User: How does this minibinder, 83 residues long, sit on its target, CdiI from Pseudomonas?

Target: MKIRRSIEKRMKDLEGSGRGCFYEREEEGQILFSTHLEEGRLDIYINGFAFGVEGRMRKLLFSEVVRIVSHLSIEMFSSAGDQGDLDFYVPLDVECESLNVTLSVPFLAYSNIMNILLGLREDWIKRDYSDG

Starting design: SDELIEIVKRLIDFLEENRGEDDKIVDAVIKYLKAVLESDDPEDKFFDVVQVLRAALFLRDYISEEIAEGIGEYIDELEEALQ

Modelled complex:
């Protein structure tokens, strides 16, 4: 199964900036992309993601996700530019039926990580309907 | 690398020519791009430049359509040059 080119490009962009590793693996049990969070790491799969510190990773499937919510604001962006410091973290909320999760994502990876998760979820869910 | 530097210089000119009054996002982008060009090793920062531009587009409801479209075109140009 092939990842959409726009998603692959975002993973490669992050890898080029030193903000992740793209493994180019499309099997369900294999890490496709890995990046760090403020505490721990984020491992992205074709069908979900795992996050946390080594020995305490939690995995969520895209089928369990209701929505993914951005908290990037004008104030954060403007303040960072004024001080010239782009090394800060922005919350990314993942809402599931039974729980909510907050990923603390580096600003310089935020837009790409958000769009990677959204795009992979969209493509995974559509695949189920198409087979149906 | 000289291609990437020229692209960023043109982007700065574009943003400065088209920015509106009190445009906080555009001002922050311009300041960052100038800092990249003034750094000791700007070539290490061009992937980060793309990330900053994508973050600005994530907030595109707060910038003009002309600027948002231009930023998108410059992202494409930068990514092509980074291949």
């Amino acid at each position: 199964m092939k990842i959409r080119r726009s998603i692959e490009k975002r993973m490669k962009d992050l890898e080029g900036s030193g903000r992740g590793c793209f493994y180019e693996r499309e099997e369900e049990g294999q890490i496709l992309f890995s990046t760090h969070l403020e505490e721990g790491r984020l491992d992205i799969y074709i069908n979900g993601f795992a996050f946390g510190v080594e020995g305490r990773m939690r995995k969520l499937l895209f089928s369990e996700v209701v929505r993914i919510v951005s908290h990037l604001s004008i104030e954060m962006f403007s303040s960072a530019g004024d001080q010239g410091d782009l090394d800060f973290y922005v919350p990314l909320d993942v809402e599931c039926e039974s729980l909510n999760v907050t990923l603390s994502v580096p600003f310089l990876a935020y837009s790409n990580i958000m769009n990677i998760l959204l795009g992979l979820r969209e493509d995974w869910i559509k695949r189920d309907y198409s087979d149906g | 690398s000289d291609e990437l530097i020229e692209i960023v210089k043109r982007l700065i000119d574009f943003l400065e020519e088209n920015r509106g009054e009190d445009d906080k996002i555009v001002d922050a982008v311009i300041k960052y791009l100038k800092a990249v060009l003034e750094s000791d090793d700007p070539e290490d920062k061009f992937f980060d430049v793309v990330q900053v531009l994508r973050a600005a587009l994530f907030l595109r409801d707060y910038i003009s359509e002309e600027i948002a479209e231009g930023i998108g075109e410059y992202i494409d140009e930068l990514e092509e040059a980074l291949q």

Model: Every structure here, like every gain, loss or tie, is computed rather than measured. The binder mainly uses helices 2 and 3. Its Ile25, Ala28, Val29, Val52, Ala55, Ala56 and Leu59 gather around target Phe77. Helix 3 also reaches a polar region, where binder Asp48 pairs with target Arg19, Gln51 hydrogen-bonds to target Asn112, and Arg54 lies by target Arg10 and Asp13.

User: What does mutating binder Glu79 to Asp do?

Model: Predicted affinity holds steady. The shorter acid in helix 4 gains a salt bridge to target Lys9 but stays near the negative Asp13. The starting design remains the running best.

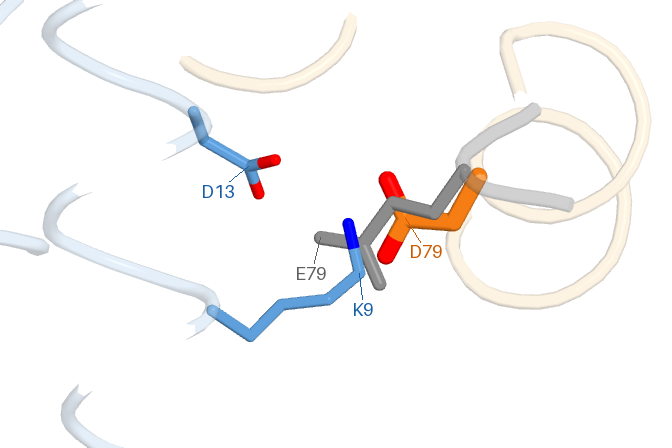
Glu79 to Asp, with the old side chain gray, the new one orange, and target Lys9 and Asp13 blue. Only one of the repeated predictions is pictured each time, with dashes for its possible hydrogen bonds; the discussion ignores those that don't recur across predictions.

User: What about Asp48 to Trp with Ala55 to Gln?

Model: Computed binding goes down sharply, with no reliable placement of the binder. Trp cannot keep the salt bridge to target Arg19, and Gln may crowd target Phe77 and Phe107, where alanine fits. Either mutation could be responsible.

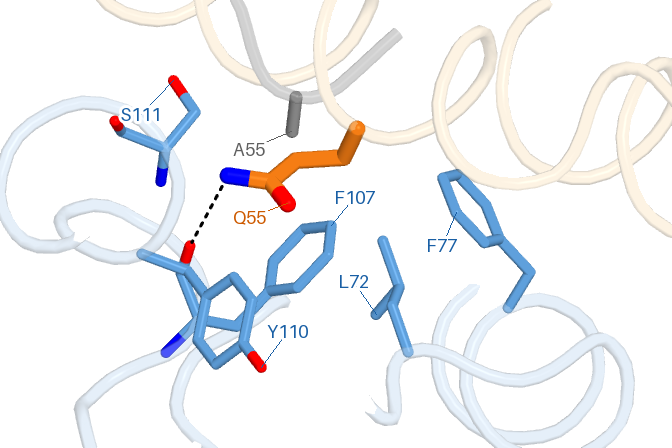
Ala55 to Gln, with target Leu72, Phe77 and Phe107.

User: And Gln83 to Lys?

Model: It is predicted to be harmless, but is not kept. Neither residue, at the binder's C-terminus, makes lasting contact with the target.

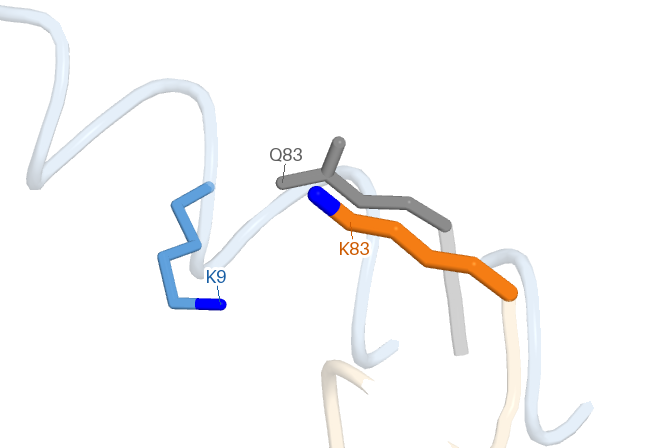
Gln83 to Lys, with target Lys9.

User: How does Ala28 to Ile with Tyr62 to His fare?

Model: This trial scores level with the running best. Ile28 keeps target Phe77 and adds Ser78, while His62 rests on target Ile74 as tyrosine does. Both changes seem to be accommodated, with no net gain.

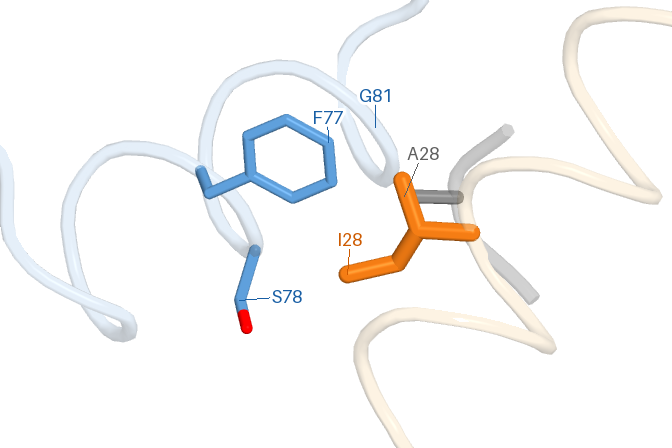
Ala28 to Ile, with target Phe77, Ser78 and Gly81.

User: What happens with Lys24 to Gln and Phe47 to Tyr?

Model: Computed binding stays about the same. Position 24 trades a glancing touch on target Ser78 for packing against Ile74. The ring at 47 still covers target Gly16 and Ser17, and also reaches Asp13.

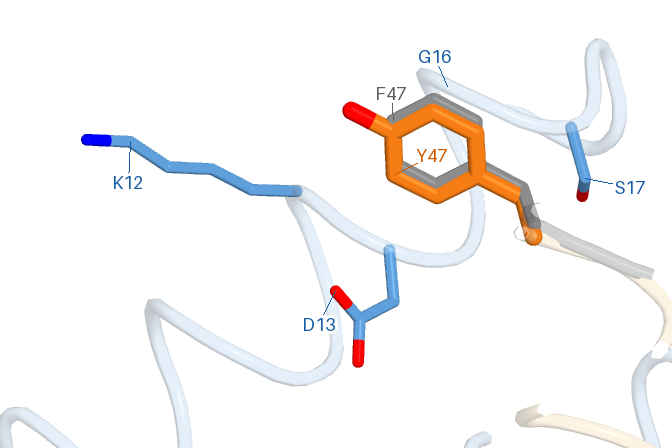
Phe47 to Tyr, with target Asp13, Gly16 and Ser17.

User: And Asp48 to Asn with Leu59 to Ser?

Model: Predicted affinity decreases greatly, and the complex becomes uncertain. Asn lacks the charge that pairs with target Arg19, and the small, polar Ser probably cannot replace leucine against target Leu72, Ser73 and Phe77. The trial does not separate these effects.

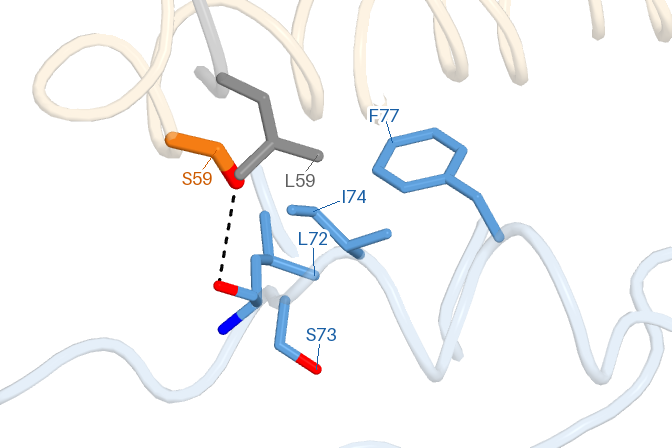
Leu59 to Ser, with target Leu72, Ser73 and Phe77.

User: What does Tyr32 to Phe do in helix 2?

Model: The mutation is predicted to be neutral. Either ring lies against target Leu86, which suggests the hydroxyl contributes little.

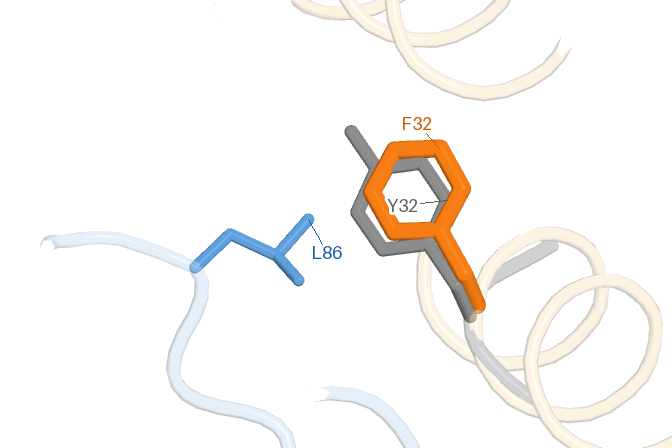
Tyr32 to Phe, with target Leu86.

User: How about Ala28 to Leu with Leu59 to Tyr?

Model: The pair scores below the running best, leaving no dependable structure to inspect. Both original residues touch target Phe77, so enlarging them may crowd it. Since position 28 tolerates Ile, Tyr59 is the likelier cause, though it is not tested alone.

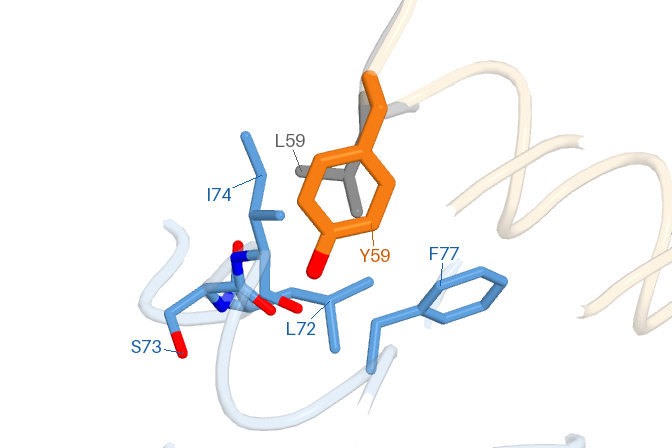
Leu59 to Tyr, with target Leu72, Ile74 and Phe77.

User: And Ala55 to Tyr alone?

Model: It is predicted to be very harmful, and the binder has no clear docking position. Alanine's methyl sits against target Phe77 and Phe107, where there is probably no room for another ring.

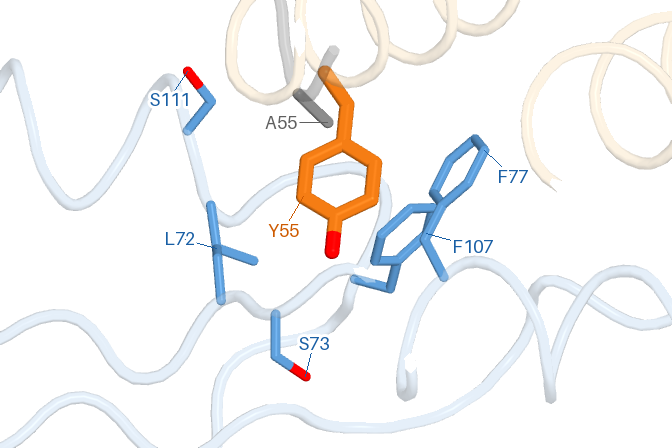
Ala55 to Tyr, with target Phe77, Phe107 and Ser111.

User: What comes of Arg54 to Asn with Phe58 to Tyr?

Model: Predicted affinity is essentially unchanged. Asn54 hydrogen-bonds to target Arg10 instead of setting a positive charge beside it, but gives up the links to target Asp13 and Ser111, so the effects may cancel. Tyr58 preserves the packing on target Ser70, Leu72 and Met114.

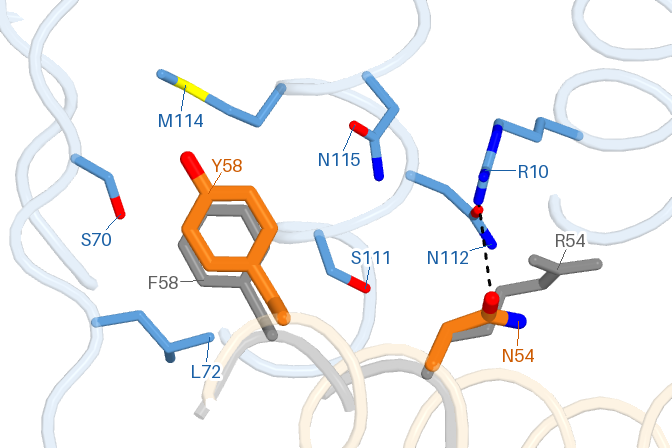
Arg54 to Asn and Phe58 to Tyr, with target Arg10, Ser70, Leu72 and Met114.

User: And Lys31 to Gln with Gln51 to Val?

Model: Computed binding goes down steeply, and no trustworthy arrangement emerges. Lys31 originally touches target Asp82, while Gln51 meets target Leu108 and hydrogen-bonds to Asn112. Valine's side chain cannot make that bond, a plausible cause, though the change at 31 may contribute.

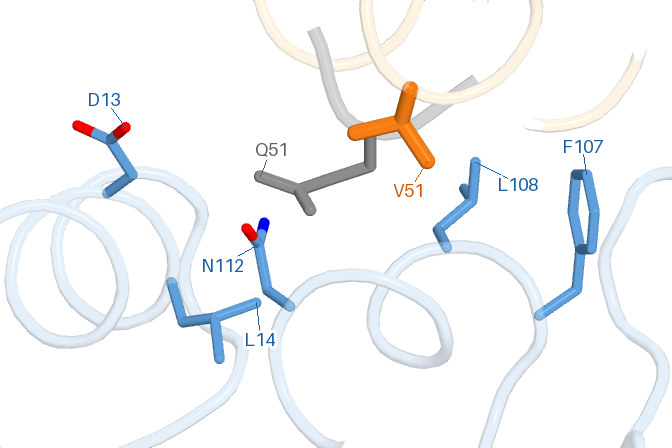
Gln51 to Val, with target Asp13, Leu108 and Asn112.

User: What about Arg54 to Asp?

Model: Predicted affinity increases greatly, and this becomes the running best. Arg54 pairs with target Asp13 but sits close to the positive Arg10. Asp54 instead forms a salt bridge with Arg10 and hydrogen-bonds to target Ser111. Binder Ala55 also gains a backbone hydrogen bond to Ser111, and Glu79 now touches target Asp13. A short acid probably both relieves repulsion and lets helix 3 settle closer.

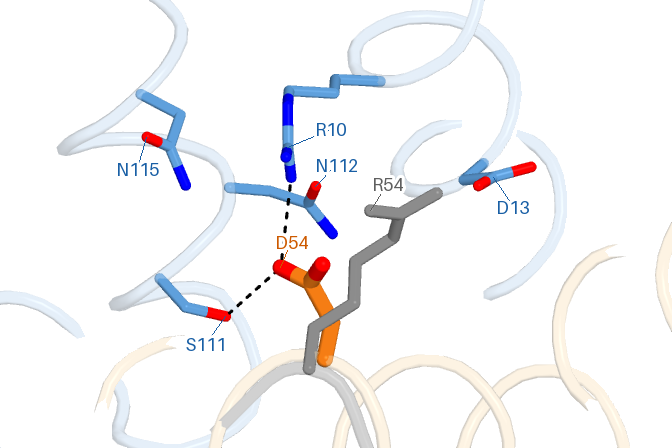
Arg54 to Asp, with target Arg10, Asp13 and Ser111.

User: With Asp54 carried forward, what do Gln51 to Thr and Glu79 to Asp do?

Model: Together they are predicted to be harmful. Thr51 keeps target Leu108 but loses the bond to Asn112, while Asp79 keeps its bridge to target Lys9 and stops packing against Asp13. As Asp79 is neutral in the starting design, losing glutamine is the likelier cause.

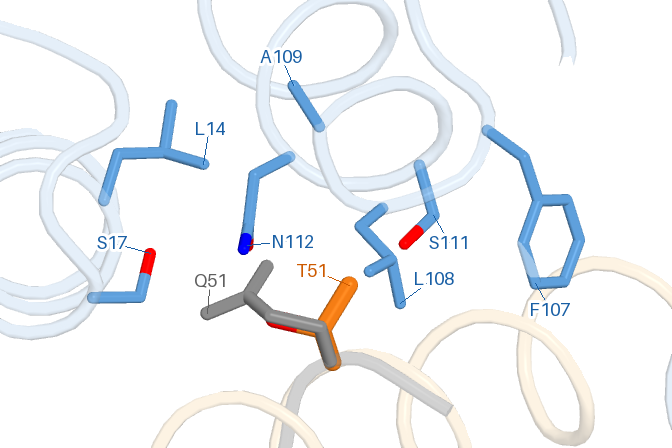
Gln51 to Thr, with target Leu108 and Asn112.

User: And Ala55 to Gly?

Model: It scores about even with the running best, so alanine stays. Glycine only grazes target Leu72, Phe77, Phe107 and Tyr110. Binder Phe47 loses its packing and Asp54 its salt bridge, while Lys31 gains target Gly81 and Gly84, and Asp48 gains target Leu108. These shifts may offset one another.

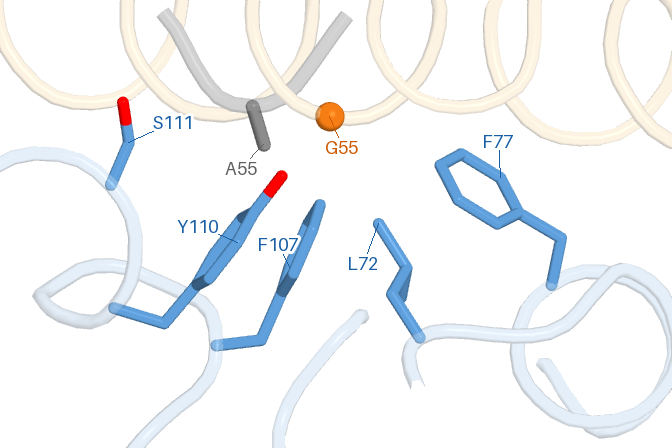
Ala55 to Gly, with target Leu72, Phe77, Phe107 and Tyr110.

User: How does Phe47 to Met fare?

Model: Predicted affinity decreases. Methionine keeps target Ser17 but loses Gly16. Binder Ala55 also loses its backbone bond and Glu79 its packing, although Ala28 gains target Ser78. A flat ring probably covers the exposed helix surface at a glycine better than a flexible chain does.

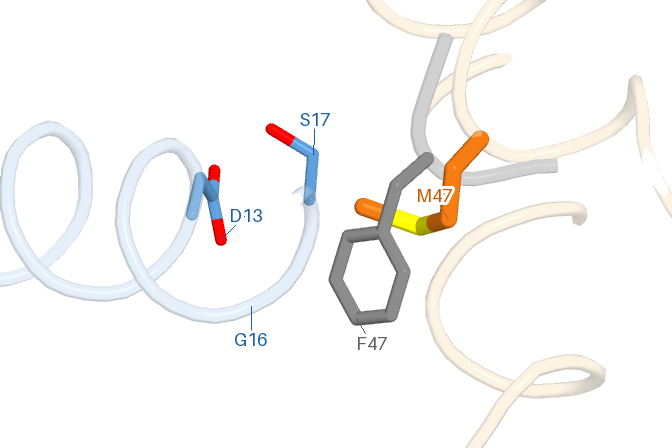
Phe47 to Met, with target Asp13, Gly16 and Ser17.

User: What about Asp48 to Gln?

Model: This scores far below the running best. Glutamine leans on target Leu108 instead of pairing with Arg19, and binder Ala55 loses its bond to target Ser111. Being a single mutation, it points to the acid's importance, consistent with both paired trials that remove it.

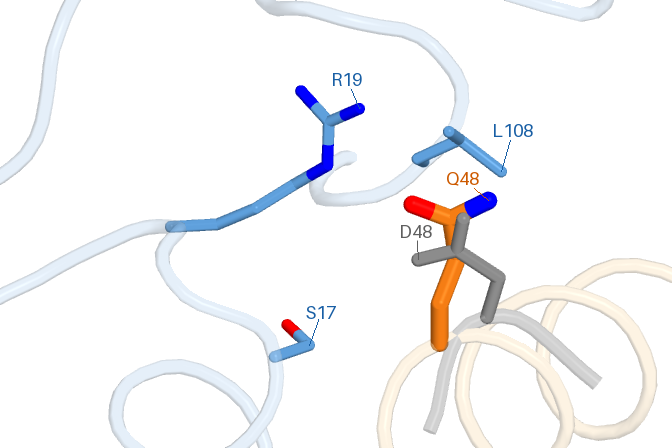
Asp48 to Gln, with target Arg19 and Leu108.

User: And Ala28 to Phe with Val52 to Ile?

Model: Computed binding goes up, and both join the running best. Phe28 extends beyond target Phe77 to Ala80, Gly81 and Leu86. Ile52 rests against target Phe107 and Leu108, whereas valine makes only faint contacts. Binder Gln51 loses Leu108 and Ala55 loses Phe107, but fuller hydrophobic packing seems to outweigh that. Neither mutation can be credited alone.

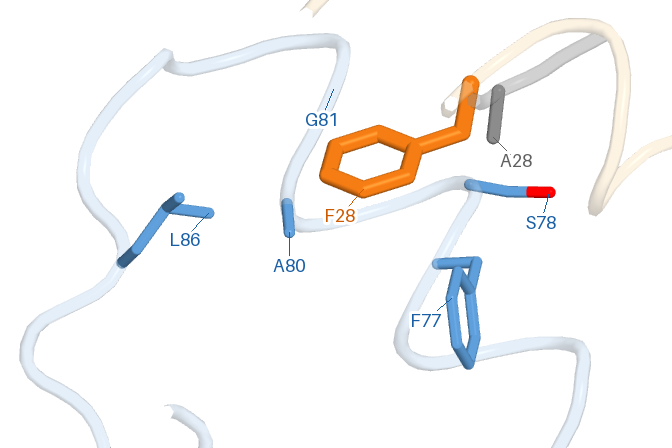
Ala28 to Phe, with target Phe77, Ala80, Gly81 and Leu86.

User: Which design is best overall?

Model: The one carrying Ala28 to Phe, Val52 to Ile and Arg54 to Asp. Its predicted affinity is far above the starting design's, and its interface is modelled with confidence.

Final design: SDELIEIVKRLIDFLEENRGEDDKIVDFVIKYLKAVLESDDPEDKFFDVVQILDAALFLRDYISEEIAEGIGEYIDELEEALQ

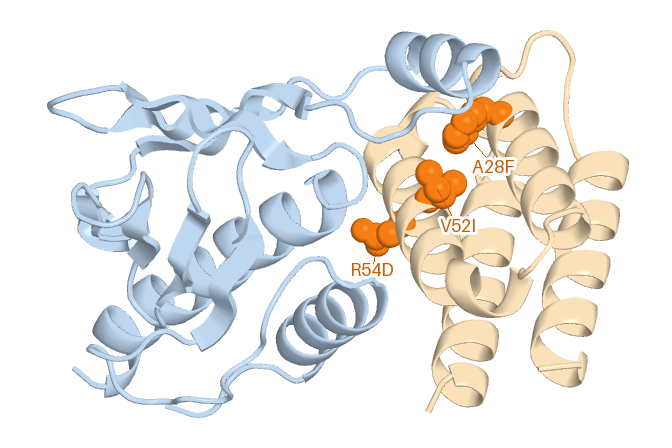
The final complex, with the target pale blue, the binder pale orange, and the changed side chains Phe28, Ile52 and Asp54 as orange spheres.

User: What does this target want from a binder?

Model: The predictions favor hydrophobic cover over target Phe77 and its neighbors, supplied by binder Ile25, Leu59, a ring at 58, and Phe28 together with Ile52. Position 55 should stay small, Ala or Gly.

On the polar side, they favor binder Asp48 facing target Arg19, Gln51 reaching target Asn112, and Asp54 beside target Arg10 and Ser111, plus an aromatic ring at 47 over target Gly16 and Ser17.

They argue against bulk at binder position 55, arginine at 54, methionine at 47 and losing the acid at 48. Less certainly, because the evidence comes from paired mutations, they also disfavor shortening Gln51 or replacing Leu59 with Ser or Tyr.